# Designing a minibinder for photosystem reaction center subunit H

The target is photosystem reaction center subunit H.

Target sequence: MPSIYAKGLTGKKVVATDGTEVGKLESVIADMRTGELINILIKPDISFDTSGLDMEGDFIRIPFVAVKAAKDVVTIDMNKLRYDTRDLASIEV

Starting binder: SIYVEIGGYGGNIKMTLYNPSDEFIERVIKVVEEVSKKSKDISLEVEVDNDRVIITLSAKKDDPDLDEELDDVFIEIYEAVVELEN

In silico complex, binder last:
Amino acid sequence: MPSIYAKGLTGKKVVATDGTEVGKLESVIADMRTGELINILIKPDISFDTSGLDMEGDFIRIPFVAVKAAKDVVTIDMNKLRYDTRDLASIEV
Amino acid sequence: SIYVEIGGYGGNIKMTLYNPSDEFIERVIKVVEEVSKKSKDISLEVEVDNDRVIITLSAKKDDPDLDEELDDVFIEIYEAVVELEN
């Protein structure tokens, strides 16, 4: 699991593993007691399609397990993150 | 579980704690003051907003050697705040 250095988090470029530019890193959510990284929040680029993505206000909320690299650029695997409305019957609760 | 939002541009680290009780806010301010007395090169600030308390840590000078100290102070604050929430 990649580690994230706390200094300079906000503003890092976020790209998907397929090369798509997603936006800019806003913040990281951690479990305070364990230090486990739970989510990242991304400010999407104005042109980026956020359909089917989990949103917190204006930010995309991505589970940290989807982060594949986190250095100067944050790389995320977007597969399985978009909710497809055609799959409503297959959604498990 | 207690969640914290961590961010910060360039030379700072920002911790945001959501929906704190008034008692928790008062104790956080005290912890920040105590840690602030110990650190001469890292500035600590507390901002209280409607539903959050925000702690911002900054290096007082542009010195790469302070990056590690900034992380150390961050860890100290983090651990102290975790103990308040127990």
């Amino acid at each position: 699991m990649p580690s994230i250095y706390a200094k300079g988090l906000t503003g890092k470029k976020v790209v998907a593993t397929d090369g798509t530019e997603v936006g800019k890193l806003e913040s990281v959510i951690a479990d305070m007691r364990t230090g486990e990284l739970i989510n990242i929040l991304i400010k999407p680029d104005i042109s980026f399609d956020t359909s089917g993505l989990d949103m917190e206000g204006d930010f995309i909320r991505i589970p940290f397990v989807a982060v594949k690299a986190a250095k100067d650029v944050v790389t995320i695997d977007m597969n399985k993150l978009r909710y497809d409305t055609r799959d409503l019957a297959s959604i498990e609760v | 579980s207690i969640y914290v939002e961590i961010g910060g541009y360039g030379g700072n680290i920002k911790m945001t704690l959501y929906n704190p009780s008034d008692e928790f806010i008062e104790r956080v301010i005290k912890v920040v003051e105590e840690v602030s007395k110990k650190s001469k090169d890292i500035s600590l600030e507390v901002e209280v907003d409607n539903d959050r308390v925000i702690i911002t840590l900054s290096a007082k000078k542009d010195d790469p050697d302070l990056d590690e100290e900034l992380d150390d102070v961050f860890i100290e604050i983090y651990e102290a705040v975790v103990e308040l929430e127990n």

All structures and binding effects described here are predicted by computation; none has been measured.

## 1. I6Y/Y9H/D71M

True or false: I6Y/Y9H/D71M would outperform the template, our best design so far and for now the starting binder. False, it is predicted to bind worse.

Binder Y6 keeps the backbone hydrogen bond to target V28 and adds packing against target P2 and V28, while H9 gains a hydrogen bond to target E26. But M71 only grazes target Y5, where D71 rested, and the binder shifts, losing the backbone bonds from its G8 to target L9 and T10. The new contacts may not repay that lost pairing.

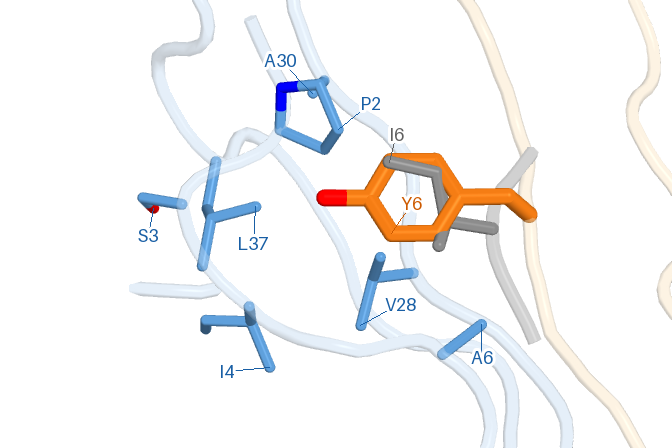
I6Y near target P2, V28 and A30, with the old side chain gray, the new one orange and target residues blue. Only one of the repeated predictions is pictured each time, with dashes for its possible hydrogen bonds; the discussion ignores those that don't recur across predictions.

## 2. L70I

Is the L70I mutant worse at binding than the template? No, the two are predicted to be about equivalent.

L70, in the binder's second helix, leans on target K7, whereas isoleucine finds no lasting partner. Binder Y78 also loses a hydrogen bond to the backbone of target D31. Neither contact seems decisive, and the template keeps L70.

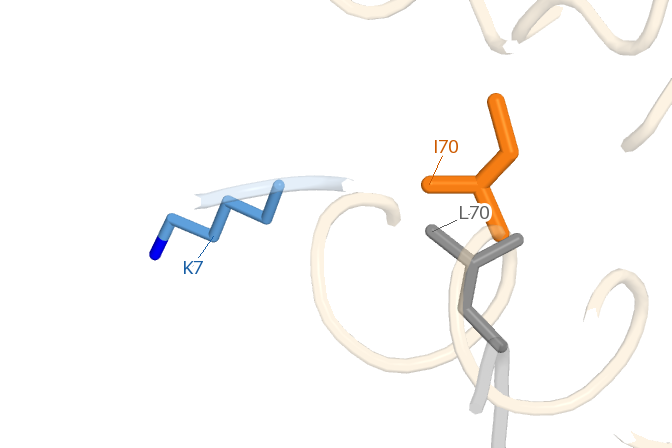
L70I beside target K7.

## 3. V4L

Would you keep the V4L mutant or drop it? Keep it; predicted binding improves, making this the template.

Position 4, on the binder's first strand, retains its backbone bond to target A30, but its packing moves from that alanine to target M32. The second helix gains contacts with target A6, A30 and G35, although binder Y78 loses its bond to target D31. Leucine's extra carbon plausibly gives it the reach to meet the nonpolar methionine.

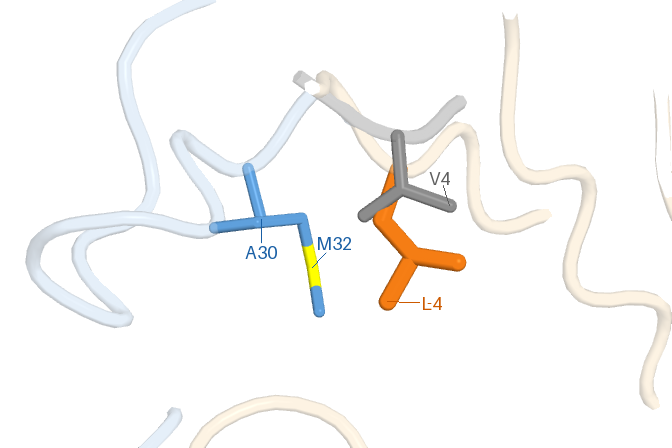
V4L with target A30 and M32.

## 4. F74Y/E85K

True or false: F74Y/E85K would beat the template. False, it is expected to bind far worse.

In the second helix, binder Y74 meets target S3 and I4, where phenylalanine met target A6. K85 lies against target M32 as glutamate did. The binder shifts, separating its L4 from target M32 and its I6 and G8 from target L9. The added hydroxyl or the reversed charge may unseat the strand, but this mutant cannot tell us which.

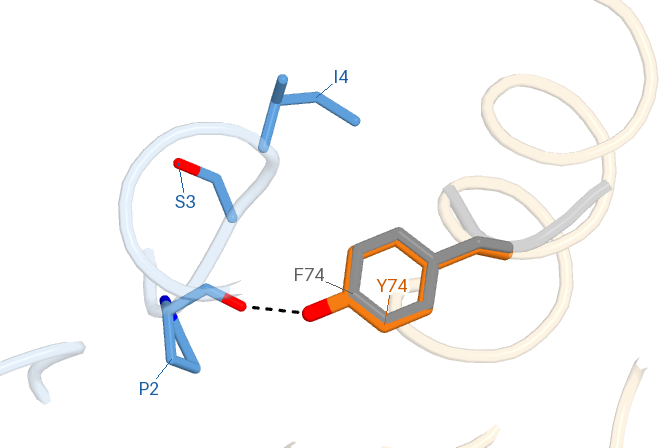
F74Y near target P2, S3 and I4, with the old binder laid onto the new pose.

## 5. Y78H/E79Q/V82L

Does Y78H/E79Q/V82L bind worse than the template? Yes, the prediction is far worse.

In the template's second helix, Y78 covers target A30 and G35 and hydrogen-bonds to the latter's backbone. Binder V82 also meets target G35, while E79 only brushes target M1. The mutant cannot be placed reliably, so its contacts are unknown. Losing the large tyrosine ring is a reasonable suspect among the three changes.

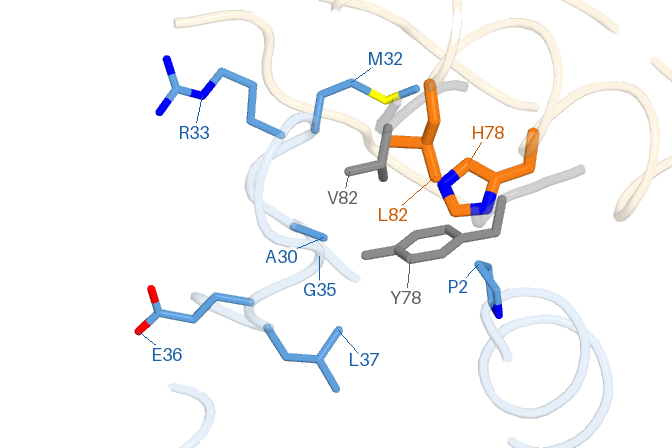
Y78H and V82L with target A30, M32 and G35.

## 6. Y18R/D67E/V81L

Should we keep Y18R/D67E/V81L or drop it? Keep it; modelled binding improves, and all three changes enter the template.

On the binder's second strand, Y18 has no stable partner, but R18 lies against target I29 and forms a salt bridge with target E56. Arginine suits such a spot, having a long stem for packing and a positive tip. As the binder repositions, its R52 also pairs with target E56, though its E5 comes close to that like charge.

Binder L81 keeps valine's contact with target M32. E67 gives up the salt bridge to target K7, and binder G8 loses its backbone bonds. The new charge pairs may outweigh these losses, although no change is tested alone.

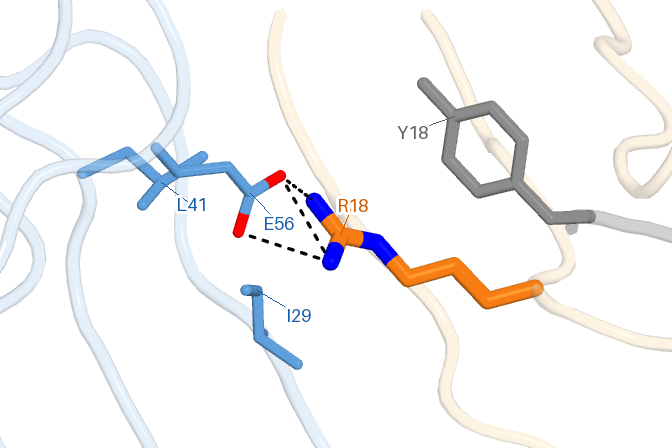
Y18R with target I29, L41 and E56.

## 7. S1F/I2H

True or false: S1F/I2H would bind better than the template. False, it is predicted to underperform.

At the binder's opening loop, S1 skims target D31, and F1 finds nothing steady to rest on. Binder H2 preserves the backbone bond to target M32 but loses isoleucine's packing there. Binder E5 and R18 also leave target I29, and the R52 salt bridge disappears. Thinner packing along the target strand is a likely cost.

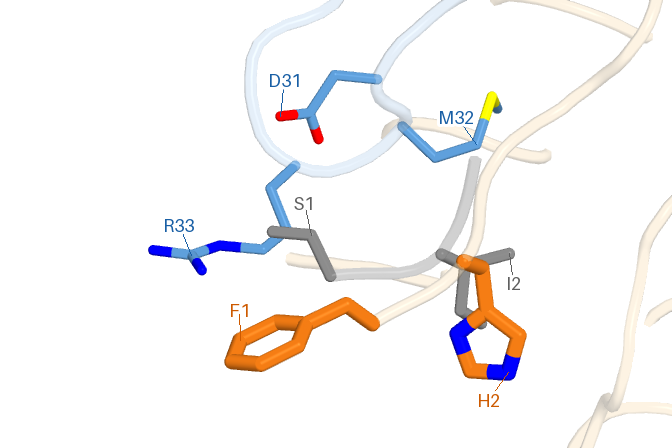
S1F and I2H near target D31, M32 and R33.

## 8. G8A/N12M/I75E

Is G8A/N12M/I75E a weaker binder than the template? No, its computed binding is about the same, so the template stands.

Binder A8 now meets target K7, and E75 reaches target I4 where isoleucine had no regular contact. M12 loses asparagine's faint touch on target K7, and binder V82 leaves target M32. These gains and losses may cancel, or may each matter little.

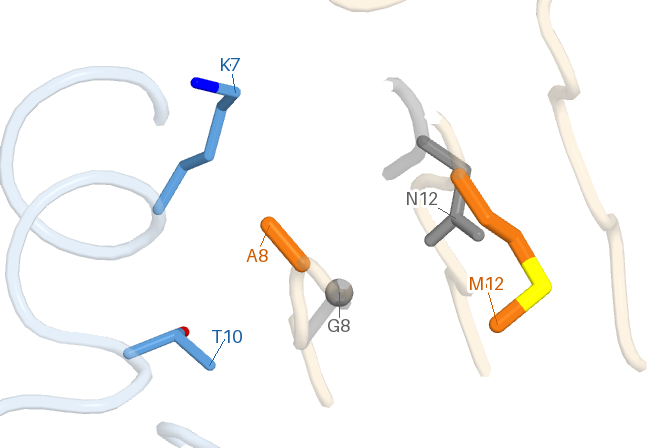
G8A and N12M with target K7 and T10.

## 9. L4F/F74I/Y78I

Would you keep L4F/F74I/Y78I or let it go? Let it go; predicted binding suffers greatly.

Binder F4 holds its backbone bond and spreads over target S3, A30, D31 and M32, while I74 retains target I4 and adds target K7. However, I78 loses tyrosine's packing and hydrogen bond with target M32. Touching more residues need not mean fitting better: the new ring may crowd the strand while the smaller residue at 78 leaves a gap.

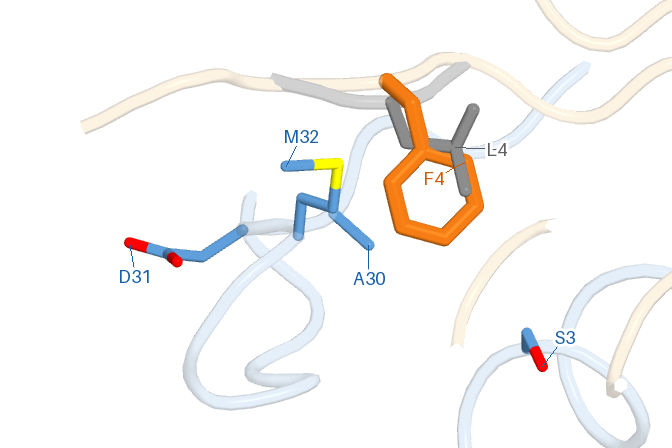
L4F among target S3, A30, D31 and M32.

## 10. L4F/F24V

True or false: L4F/F24V would outperform the template. False, it falls far behind in predicted binding.

Binder F4 again extends across target A30, D31 and M32. In the first helix, shortening F24 to valine removes a contact with target M32, and the binder's R52 salt bridge also goes. Both mutants carrying F4 fare badly, which suggests that leucine is the better size, but each also removes other aromatic residues from the interface.

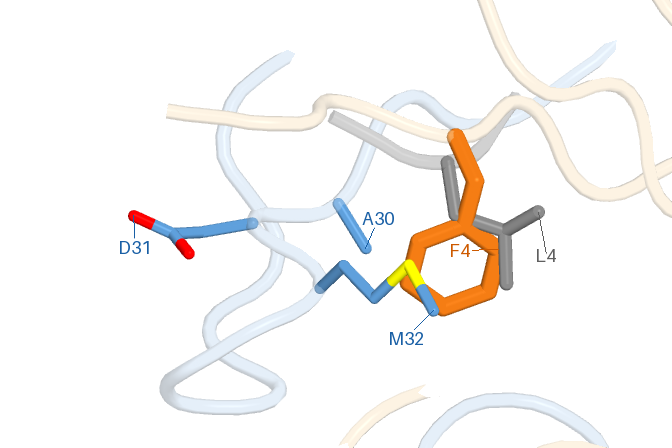
L4F beside target A30, D31 and M32.

## 11. I2V/F74M/E85L

Is I2V/F74M/E85L worse at binding than the template? No, it is predicted to be better, and it becomes the template.

Binder V2 preserves both the backbone bond and the packing with target M32. Flexible M74 reaches target S3 and K7 as well as I4, which phenylalanine already touched. L85 stays on target M32 and adds packing and a backbone hydrogen bond with target R33. A closer-fitting helix and one less charge beside the methionine may explain the gain, even though binder F24, Y78 and V82 lose contacts with target M32.

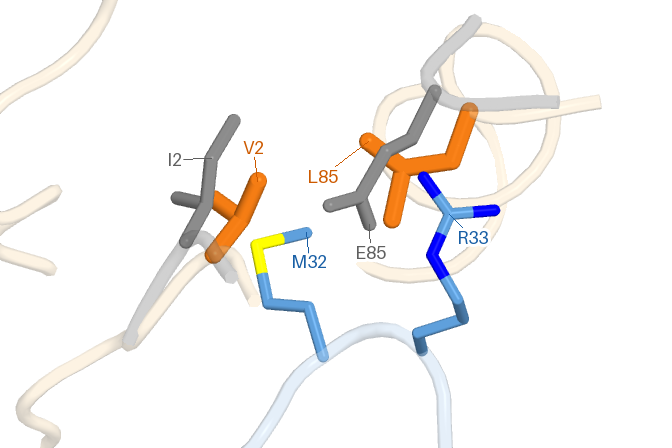
I2V and E85L with target M32 and R33.

## 12. G8A

Would you keep G8A on its own or drop it? Either way, predicted binding hardly shifts, and the template retains glycine.

Alanine, like glycine, only grazes target T10. Binder Y9 and D71 pick up contacts with target E26 and K7 respectively, without evident benefit. This edge of the interface appears to tolerate a methyl group.

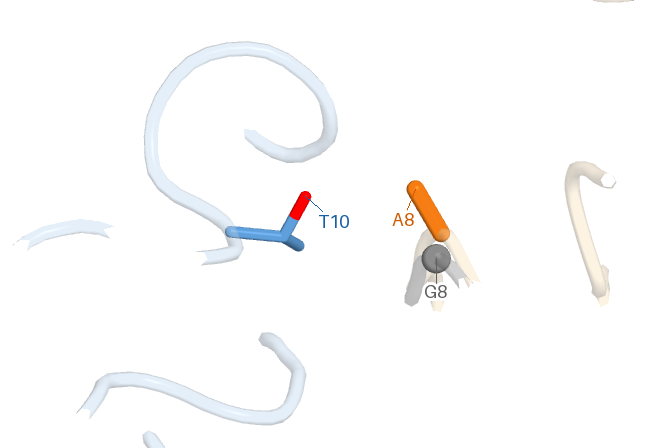
G8A beside target T10.

## 13. L17F/Y78N

True or false: L17F/Y78N would improve on the template. False, modelled binding is much weaker.

On the binder's second strand, F17 meets target M32 just as leucine does. N78, however, gives up tyrosine's packing against target P2 and S3, and binder L81 and R18 slip off target M32 and I29 respectively. Asparagine is probably too small to replace the ring, though the bulkier F17 could also disturb its neighbours.

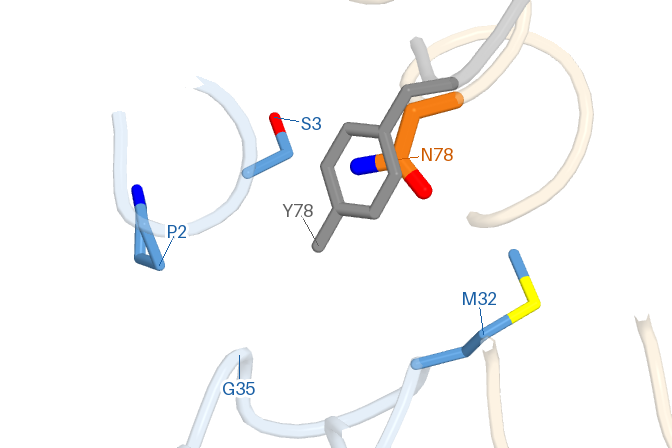
Y78N with target P2, S3, M32 and G35.

## 14. L17K

Does L17K bind less well than the template? Yes, far less well in the prediction.

Binder L17 nestles against target M32, which lysine scarcely reaches. Binder M74 and Y78 also lose target S3, and R18 loses target I29. Here a single change is responsible, and the likely reason is the cost of placing a charge in the nonpolar cluster around the methionine.

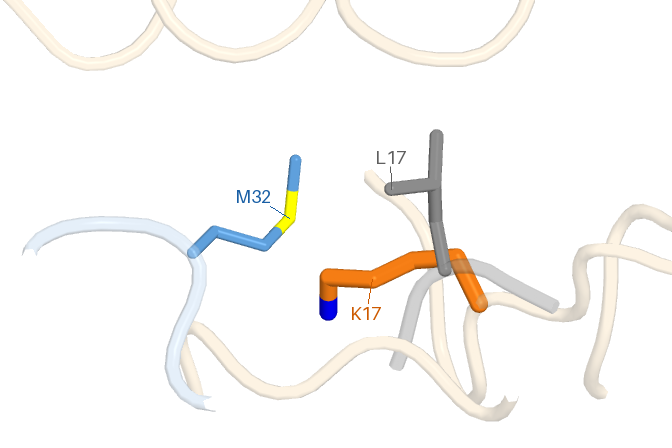
L17K beside target M32.

## 15. V2W/I75E

Do we keep V2W/I75E or drop it? Keep it; binding is expected to improve, so both changes join the template.

Binder W2 maintains the backbone bond to target M32 but moves its packing to target R33, and a broad aromatic ring is a good partner for arginine. E75 retains target I4 and adds target M1, while binder F24 returns to target M32. I75E was part of a tie in mutant 8, hinting that tryptophan matters more, but the different backgrounds leave that open.

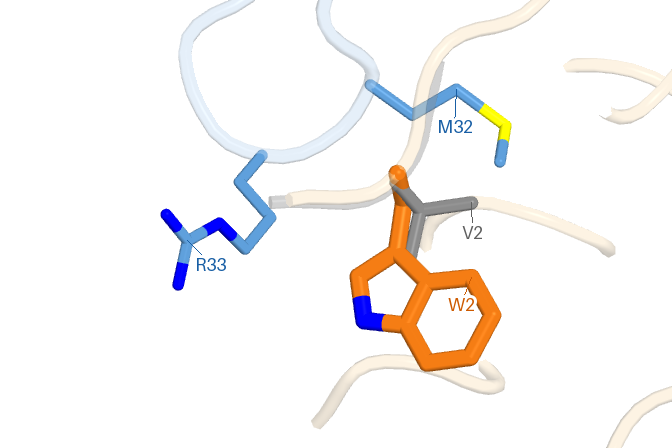
V2W with target M32 and R33.

## 16. G8N/Y78M/L85W

True or false: G8N/Y78M/L85W would outdo the template. False, its computed binding is far poorer.

Binder N8 gains a backbone hydrogen bond with target T10. Yet M78 loses the ring's packing on target P2 and S3, and W85 keeps target R33 while leaving target M32. This is another large loss in a mutant lacking Y78, suggesting that a flexible nonpolar chain is no substitute.

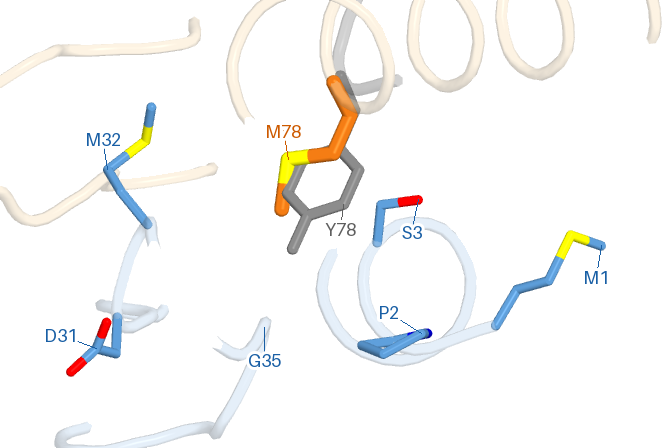
Y78M near target P2, S3 and M32.

## 17. Y3E/E5V/L81S

Is Y3E/E5V/L81S worse at binding than the template? Yes, it is predicted to be much worse.

Binder E3 and V5 both still touch target I29, but E3 loses tyrosine's contact with target D31, whose negative charge may repel it. V5 removes the like charge near target E56 at the price of a hydrogen bond to target S27. Small, polar S81 hardly reaches target M32, which leucine covered. Any of these losses could contribute.

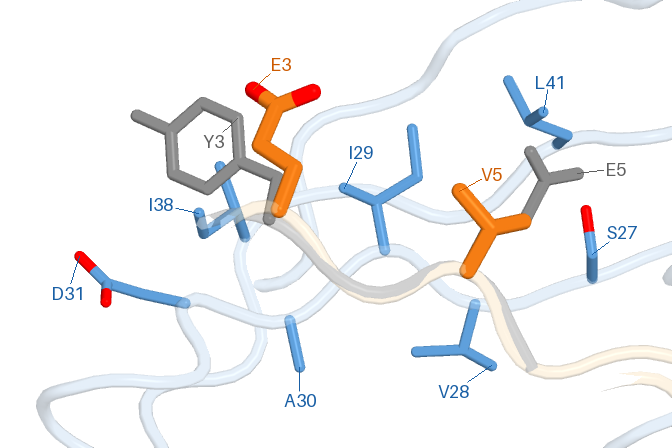
Y3E and E5V along target S27, I29 and D31.

## What the predictions favor

The best design is mutant 15, predicted to bind far better than the start and modelled with a confident interface. Relative to the starting binder, it carries I2W/V4L/Y18R/D67E/F74M/I75E/V81L/E85L.

Final binder: SWYLEIGGYGGNIKMTLRNPSDEFIERVIKVVEEVSKKSKDISLEVEVDNDRVIITLSAKKDDPDLEEELDDVMEEIYEALVELLN

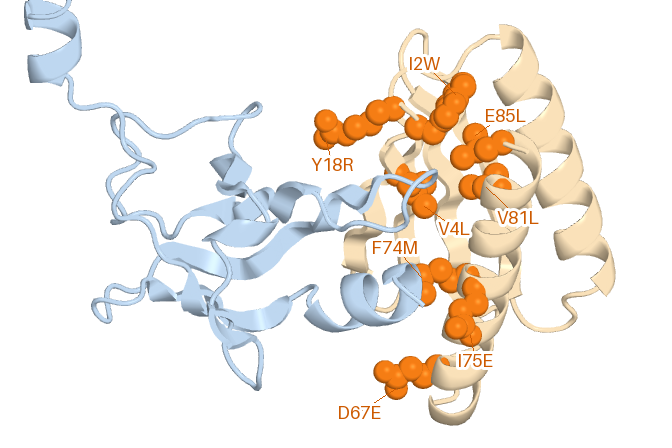
The final complex, with the target pale blue, the binder pale orange and side chains that differ from the start as orange spheres.

So what does this target want? The predictions favor a binder whose backbone at positions 2, 4 and 6 pairs with target M32, A30 and V28. Around target M32 they favor nonpolar side chains: leucines at binder positions 4, 17, 81 and 85, together with F24. Around target I29, they favor an aromatic residue at binder position 3, a hydrogen-bonding one at 5, and an arginine at 18 that reaches target E56. Binder W2 covers target R33, while M74, E75 and Y78 cover the target's first few residues.

Most of these preferences are inferred from grouped changes; the clearest evidence is for leucine over valine at 4 and leucine over lysine at 17. Conservative changes at binder positions 8 and 70 make little predicted difference. The predictions argue against charged or small polar residues in the cluster around target M32, against phenylalanine at binder position 4, and against replacing binder Y78.